A tryptophan on a β-strand of the bacterial ribosomal silencing factor RsfS marked the site addressed by this nanobody. Near it lay a helical stretch bearing aromatic, leucine and polar side chains.

The target sequence was: MEPLLAILREAVDEKKAIDPVVLDLKNISSITDYFLICSGKTGVQVRSIVDNIMDKLSEAGIEQPSKEGYPEARWILLDFGNVVVHVMQETDREFYGLENLWHDAKLLN

The starting nanobody was: EVQLVESGGGLVKPGGSLRLSCAASGFTVSDSVMAWFRQAPGKEREFVSAILPFNIAGYARSVKGRFTISRDNAKNSLYLQMNSLRAEDTAVYYCAAANRPVREFGEDTWDYWGQGTLVTVSS

The predicted pose of the binder on its target:
Amino acid sequence: MEPLLAILREAVDEKKAIDPVVLDLKNISSITDYFLICSGKTGVQVRSIVDNIMDKLSEAGIEQPSKEGYPEARWILLDFGNVVVHVMQETDREFYGLENLWHDAKLLN
Amino acid sequence: EVQLVESGGGLVKPGGSLRLSCAASGFTVSDSVMAWFRQAPGKEREFVSAILPFNIAGYARSVKGRFTISRDNAKNSLYLQMNSLRAEDTAVYYCAAANRPVREFGEDTWDYWGQGTLVTVSS
Repeated sequence: MEPLLAILREAVDEKKAIDPVVLDLKNISSITDYFLICSGKTGVQVRSIVDNIMDKLSEAGIEQPSKEGYPEARWILLDFGNVVVHVMQETDREFYGLENLWHDAKLLN
Repeated sequence: EVQLVESGGGLVKPGGSLRLSCAASGFTVSDSVMAWFRQAPGKEREFVSAILPFNIAGYARSVKGRFTISRDNAKNSLYLQMNSLRAEDTAVYYCAAANRPVREFGEDTWDYWGQGTLVTVSS
């Protein structure tokens, strides 16, 4: 899982994703092990972040995830199974409080 | 006008099940942050469960594995399936919705509340 997270973190950083965080959910959720949450200022930036993730995965020969929310680009979800990536516009991230739902989760840099 | 109306409460034996419903009007549940809270006599209202878009759900530790939150967009309704009920689950259960940024899942975040439905778990 660390190699996938490293690729994902690099991809979002290249597109200047805002406030990326990794939540460790292994002791909290039975559905997934990690969330990677980050933001863009606009739908264009949000799509650009996701597109760069897909490019990096292709370059590394890694299977493409399922994805939801891409056309609206307010909140795009990429599901790798043990990792779920959330790329959100800043306003949506603040409104929905996704990362506050697991107050017991350990933040990873 | 936003209204949340809970139903489905009642008396149940330990180990039993109940399904609570929350009918919403004046807004669309599919795009909202919605939650269940409960309040036992003499205690503060406490968080039970919340549901976000993509059916992302969170649970208080005391109910995790026993309770399931869900929504039905066609009926504009929120549900709480409660299994393996215990005496300590006895409380008035409230449906809540946020129209403001959710900074934490405490009482002050939620703009709209239902009137509550009583669940009593007793032998």

Numbering ran sequentially along each chain, without an antibody scheme. All structures and binding outcomes were predicted by computer, and none was measured.

In the first parent, Pro53, Phe54 and Ile56 of the binder's CDR2 gathered around that tryptophan, Trp75, while Leu52 of the same loop met target Leu98 and Leu101. CDR3 lay along the target between Glu94 and Leu101, and CDR1 touched target Tyr96.

Changing valine 102 to leucine in CDR3 gave a large predicted loss. The valine's backbone had hydrogen-bonded to target Asn100 and to the backbone of target Phe95, and the candidate could not be placed reliably. A longer side chain may have prevented that close approach.

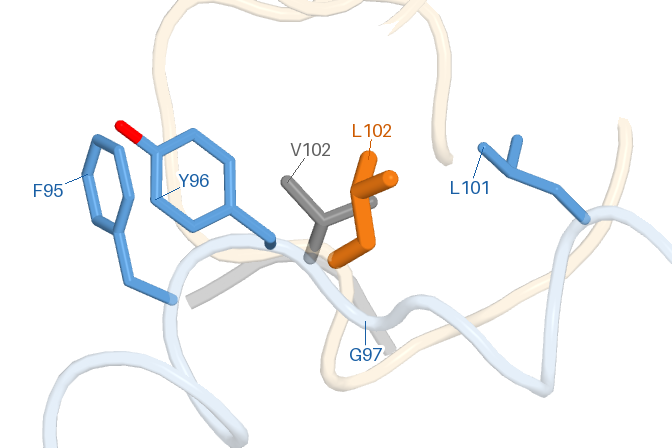
Valine 102 to leucine is shown near target Phe95 and Tyr96, with the old side chain gray, the new one orange and target residues blue. Each close-up shows one of several predicted models, with close polar atoms joined by dashes; the text counts only contacts that most of the models share.

The next candidate combined aspartate 31 to glycine, alanine 50 to glycine and asparagine 99 to leucine, for a large predicted loss. These positions had, respectively, made a backbone hydrogen bond to target Tyr96, grazed target Leu101 and grazed target Phe95. No dependable complex emerged, and no single change could be blamed.

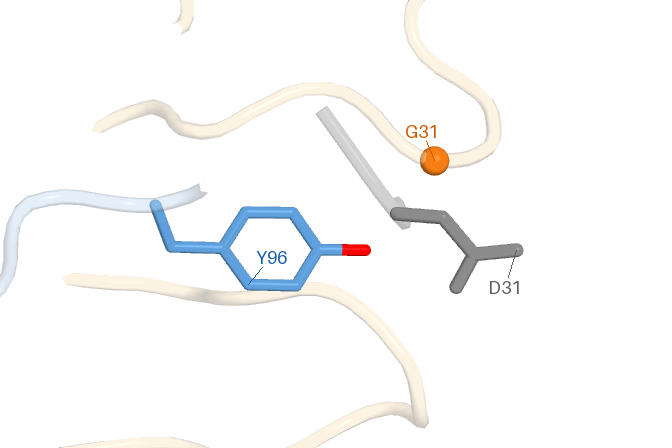
Aspartate 31 to glycine is shown beside target Tyr96.

Phenylalanine 54 to leucine brought a steep predicted loss. The ring had rested against target Glu68, Trp75 and Leu77, and without it the binder's placement was uncertain. Leucine, though hydrophobic, probably lacked the broad face needed to cover these strand residues.

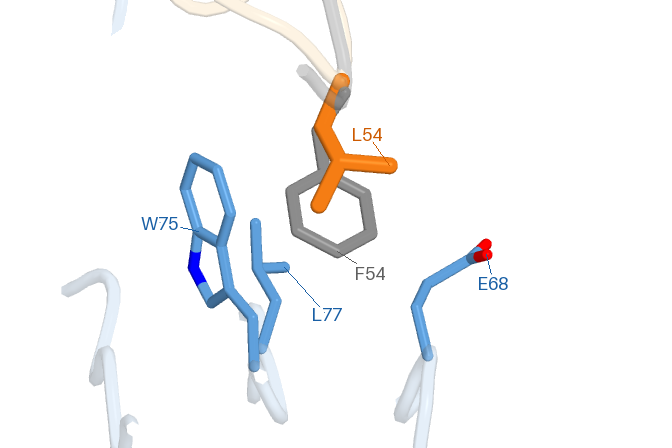
Phenylalanine 54 to leucine is shown with target Glu68, Trp75 and Leu77.

A large predicted loss followed arginine 100 to tyrosine. The arginine had only brushed target Phe95, so its contacts did not explain why the candidate found no convincing position.

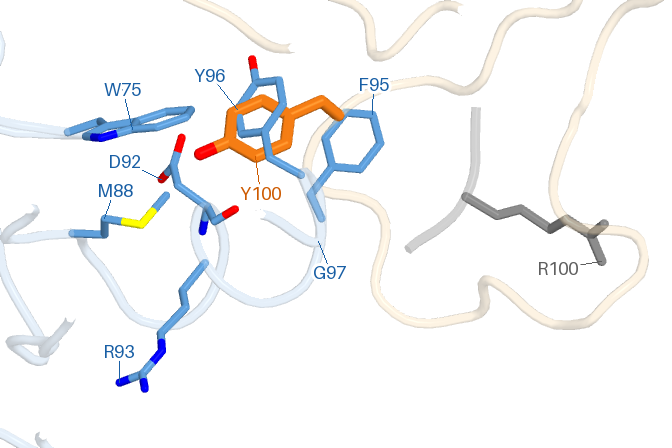
Arginine 100 to tyrosine is overlaid on the parent's pose near target Asp92, Phe95 and Tyr96.

Proline 53 to isoleucine produced a heavy predicted loss. The proline had sat against target Trp75 and Tyr96, and no reliable arrangement survived its replacement. Its compact ring may have both fitted these aromatics and restrained the CDR2 backbone.

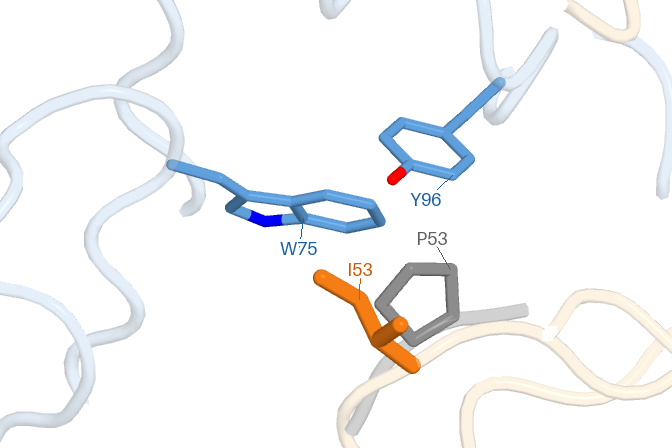
Proline 53 to isoleucine appears beside target Trp75 and Tyr96.

With phenylalanine 54 to aspartate, the predicted loss was large. The candidate had no settled placement. In the parent's geometry, a carboxylate would have faced the target's nonpolar Trp75 and Leu77 and like-charged Glu68, probably a poor exchange for an aromatic ring.

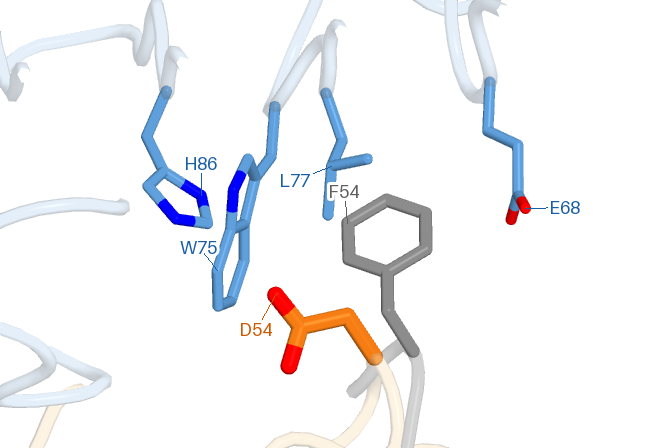
Phenylalanine 54 to aspartate is overlaid on the parent's pose with target Glu68, Trp75 and Leu77.

Proline 53 to asparagine, glycine 58 to proline and phenylalanine 105 to leucine together gave a large predicted loss. In the parent, Pro53 had met target Trp75 and Tyr96, Gly58 had skimmed target Leu101, and Phe105 had covered target Asn100 and Leu101. The new complex was uncertain, and the effects on the two loops could not be separated.

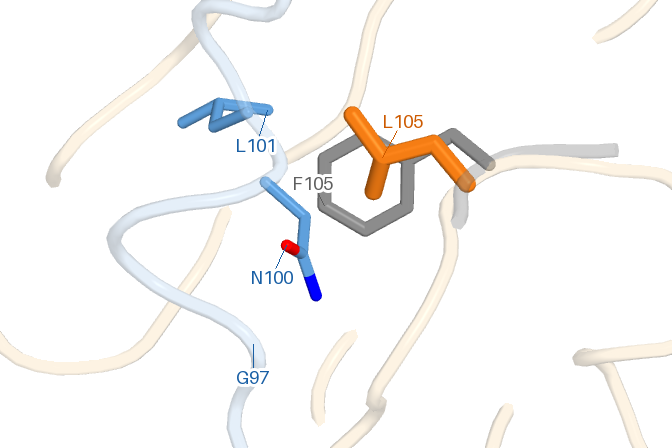
Phenylalanine 105 to leucine is overlaid on the parent's pose near target Asn100 and Leu101.

Alanine 50 to aspartate led to a large predicted loss. The alanine had lain just within reach of target Leu101. The cost of stripping water from a charge beside that leucine could explain why no credible complex formed.

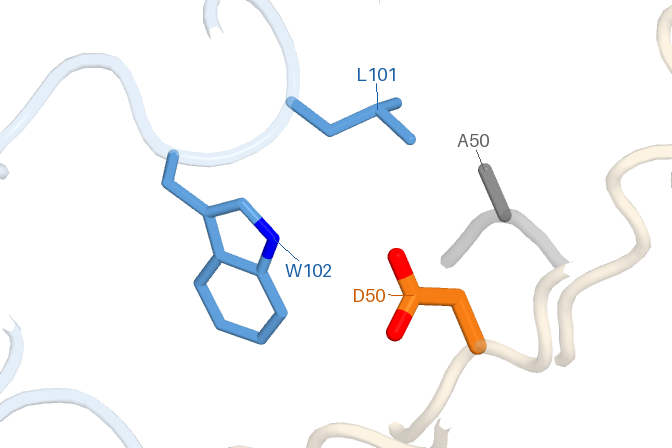
Alanine 50 to aspartate appears with target Leu101 and Trp102.

Threonine 28 to serine, valine 29 to isoleucine and aspartate 108 to glycine together yielded a predicted gain. None of these binder positions held a steady contact with the target before or after, so their contacts offered no explanation. An indirect effect on the shape of CDR1 or CDR3 was possible. All three changes were carried into the new parent.

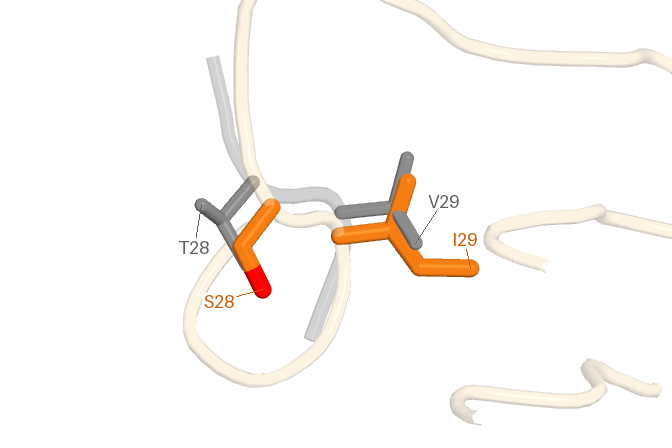
Threonine 28 to serine and valine 29 to isoleucine are shown, with no target residue near enough to draw.

Threonine 109 to aspartate left the prediction essentially unchanged. Neither residue engaged the target. Elsewhere, binder Phe105 gained contact with target Gly97 while binder Val102 lost its hydrogen bond to target Asn100, perhaps an even trade. The change was not kept.

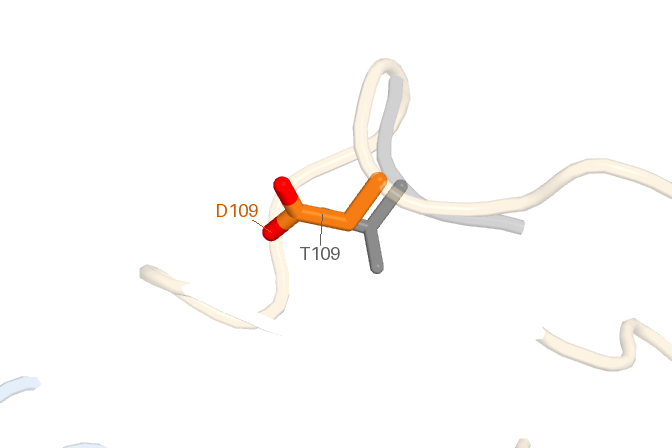
Threonine 109 to aspartate is shown without any target residue in range.

Proline 101 to leucine incurred a large predicted loss. The new side chain still touched target Glu94, as proline had, but binder Leu52 lost the contact it made with target Trp75 in this parent. Freeing the CDR3 backbone may have altered how the neighbouring loop was seated.

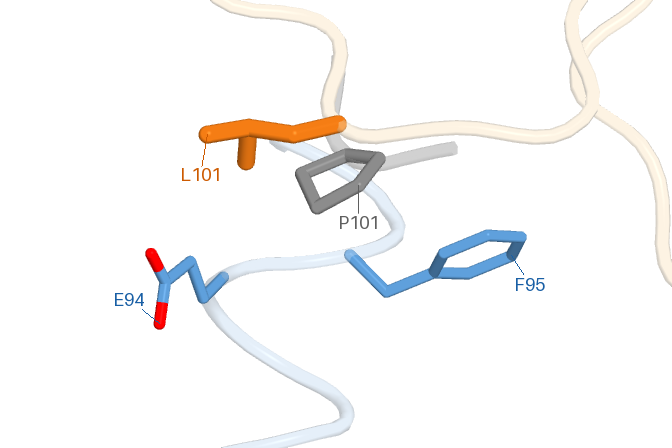
Proline 101 to leucine appears beside target Glu94 and Phe95.

For glycine 58 to isoleucine, the result was a large predicted loss. Glycine had scarcely reached target Leu101, whereas isoleucine met target Ile31 with the binder docked differently. The original arrangement probably had no room for the branched side chain.

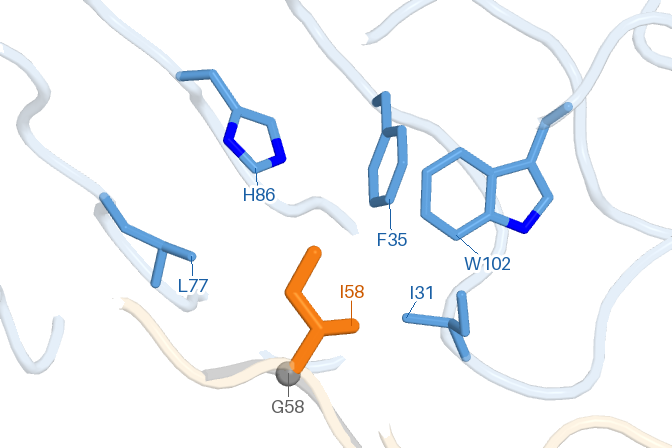
Glycine 58 to isoleucine is shown near target Ile31, Phe35 and Trp102, with the parent overlaid on the new pose.

Phenylalanine 105 to asparagine caused a sharp predicted loss. The ring had lain across target Asn100 and Leu101, and its removal left the complex poorly defined. A short polar amide presumably could not cover the same surface.

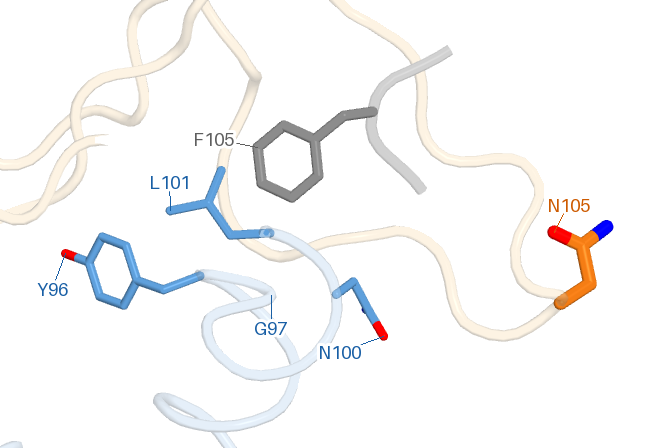
Phenylalanine 105 to asparagine is overlaid on the parent's pose near target Asn100 and Leu101.

A candidate carrying valine 33 to isoleucine, phenylalanine 54 to valine and isoleucine 56 to proline showed a large predicted loss. Binder Val33 had touched target Tyr96, Phe54 had covered the patch around target Trp75, and Ile56 had reached target Trp75, Leu98 and Trp102. No trustworthy placement remained. Weaker CDR2 packing was a plausible cause, although none of the changes was tested alone.

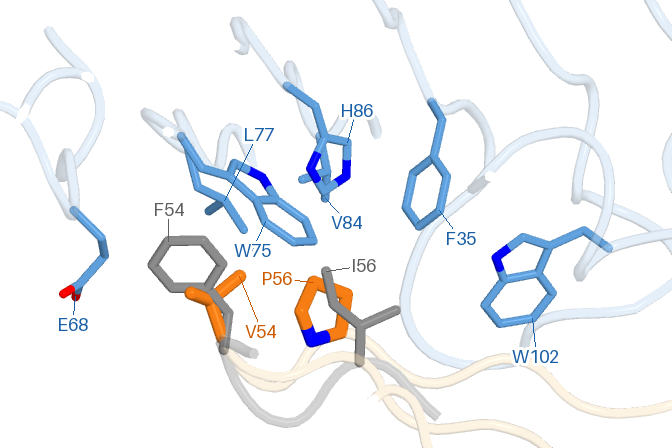
Isoleucine 56 to proline and phenylalanine 54 to valine appear with target Trp75, Leu77 and Trp102.

Made alone, aspartate 31 to glycine had little predicted effect. The hydrogen bond to target Tyr96 persisted, since it came from the binder's backbone. This suggested that the earlier combined loss involved the changes at binder positions 50 or 99, though the parent had since changed. The glycine was not retained.

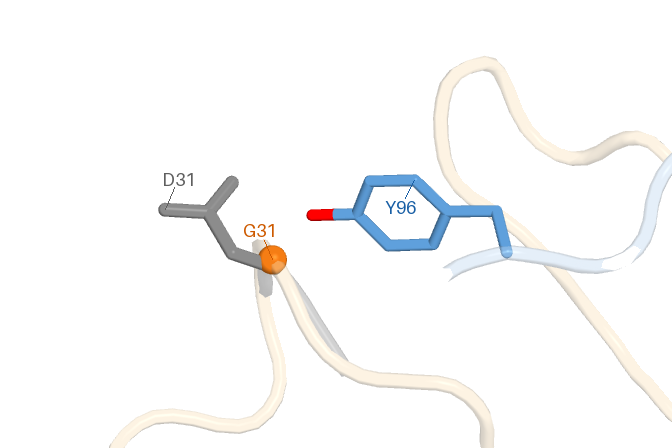
Aspartate 31 to glycine appears next to target Tyr96.

Combining proline 53 to isoleucine, phenylalanine 54 to tyrosine and arginine 103 to asparagine gave a large predicted loss. The binder adopted another orientation, in which its Ile53 still met target Trp75 and Tyr96, but its Tyr54 left the strand patch to hydrogen-bond with target Arg74 and Asp92. Binder Arg103 had formed a salt bridge with target Glu94 and a backbone hydrogen bond to target Asn100; the asparagine instead leaned on target Phe35 and Leu101. The new contacts apparently did not make up for the old.

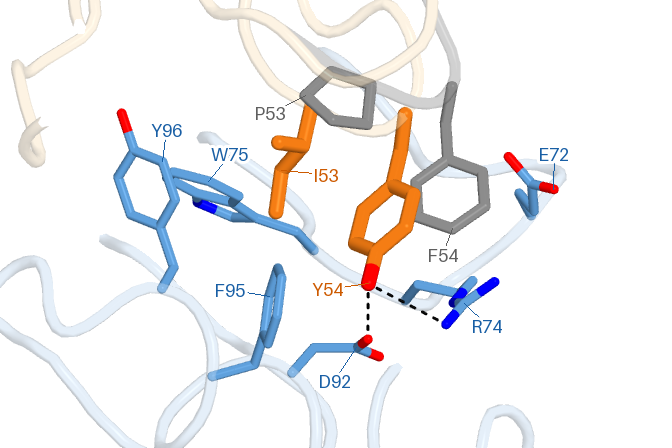
Phenylalanine 54 to tyrosine and proline 53 to isoleucine are shown near target Arg74, Trp75, Asp92 and Tyr96, with the parent overlaid on the new pose.

Phenylalanine 105 to tyrosine produced a predicted gain. The ring kept its contacts with target Asn100 and Leu101, and the residue added a hydrogen bond to the backbone of target Tyr96. The hydroxyl seemed to supply a polar anchor at no cost in packing. This candidate became the parent.

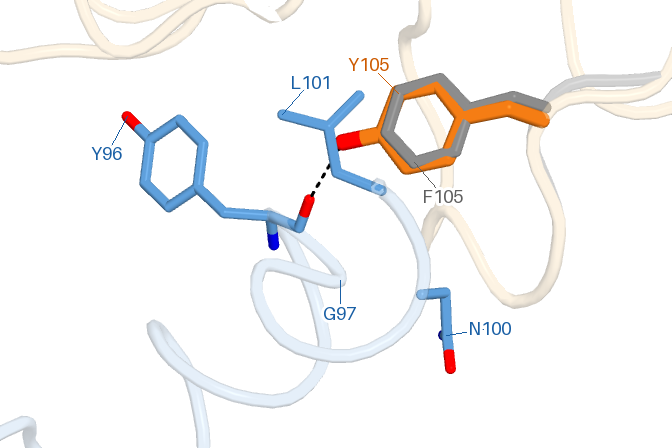
Phenylalanine 105 to tyrosine appears with target Tyr96, Asn100 and Leu101.

Changing phenylalanine 54 to methionine resulted in a large predicted loss. Methionine reached the same target residues, Glu68, Trp75 and Leu77, but binder Leu52 parted from target Leu101. A flexible chain probably fitted the patch less well than a flat, rigid ring, even with the same neighbours.

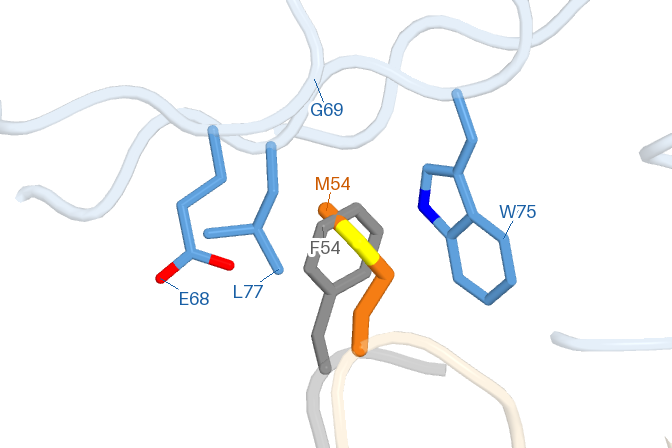
Phenylalanine 54 to methionine is shown against target Glu68, Trp75 and Leu77.

Valine 102 to threonine came with a large predicted loss. The parent's backbone had bonded here to target Phe95 and Asn100, whereas the candidate could not be positioned with confidence. Threonine is nearly valine's size, so its polarity or conformational preference was a likelier cause than bulk.

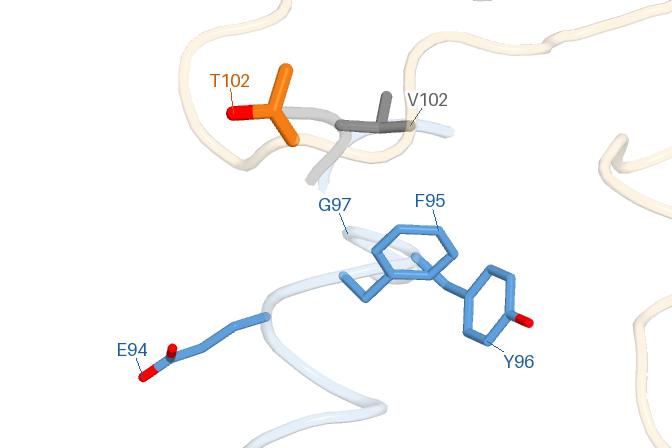
Valine 102 to threonine appears near target Phe95, Tyr96 and Gly97.

The best design overall carried threonine 28 to serine, valine 29 to isoleucine, phenylalanine 105 to tyrosine and aspartate 108 to glycine. It represented a large predicted gain over the start, with an interface modelled at moderate confidence.

Its sequence was: EVQLVESGGGLVKPGGSLRLSCAASGFSISDSVMAWFRQAPGKEREFVSAILPFNIAGYARSVKGRFTISRDNAKNSLYLQMNSLRAEDTAVYYCAAANRPVREYGEGTWDYWGQGTLVTVSS

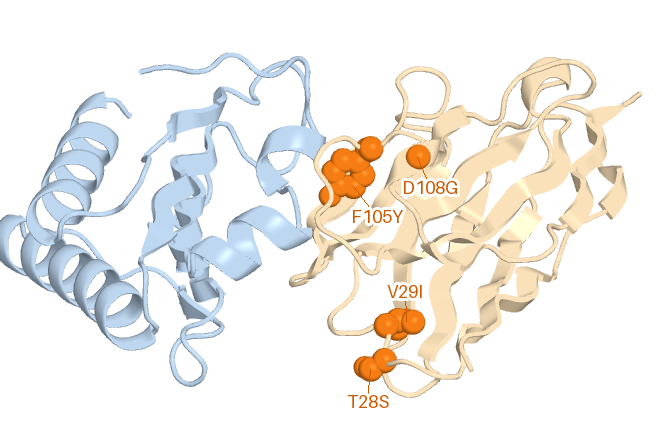
The whole final complex is shown with the target pale blue, the binder pale orange and side chains differing from the start as orange spheres.

Against RsfS, the predictions favored a closely fitted, nonpolar CDR2 around target Trp75, with proline at binder position 53 and phenylalanine at 54, flanked by Leu52 and Ile56. Along the target's helical stretch they favored a CDR3 that kept Arg100, a rigid Pro101 and a compact, nonpolar Val102 bonded through its backbone. In that loop, Arg103 paired with target Glu94, and position 105 did best as tyrosine, which offered both a ring and a hydrogen bond. Binder Ser28, Ile29 and Gly108 were favored as a set, while positions 31 and 109 tolerated the changes tried. The predictions argued against non-aromatic replacements at binder position 54, a negative charge at 50, bulk at 58, a small polar residue at 105, and even conservative substitutions at 102.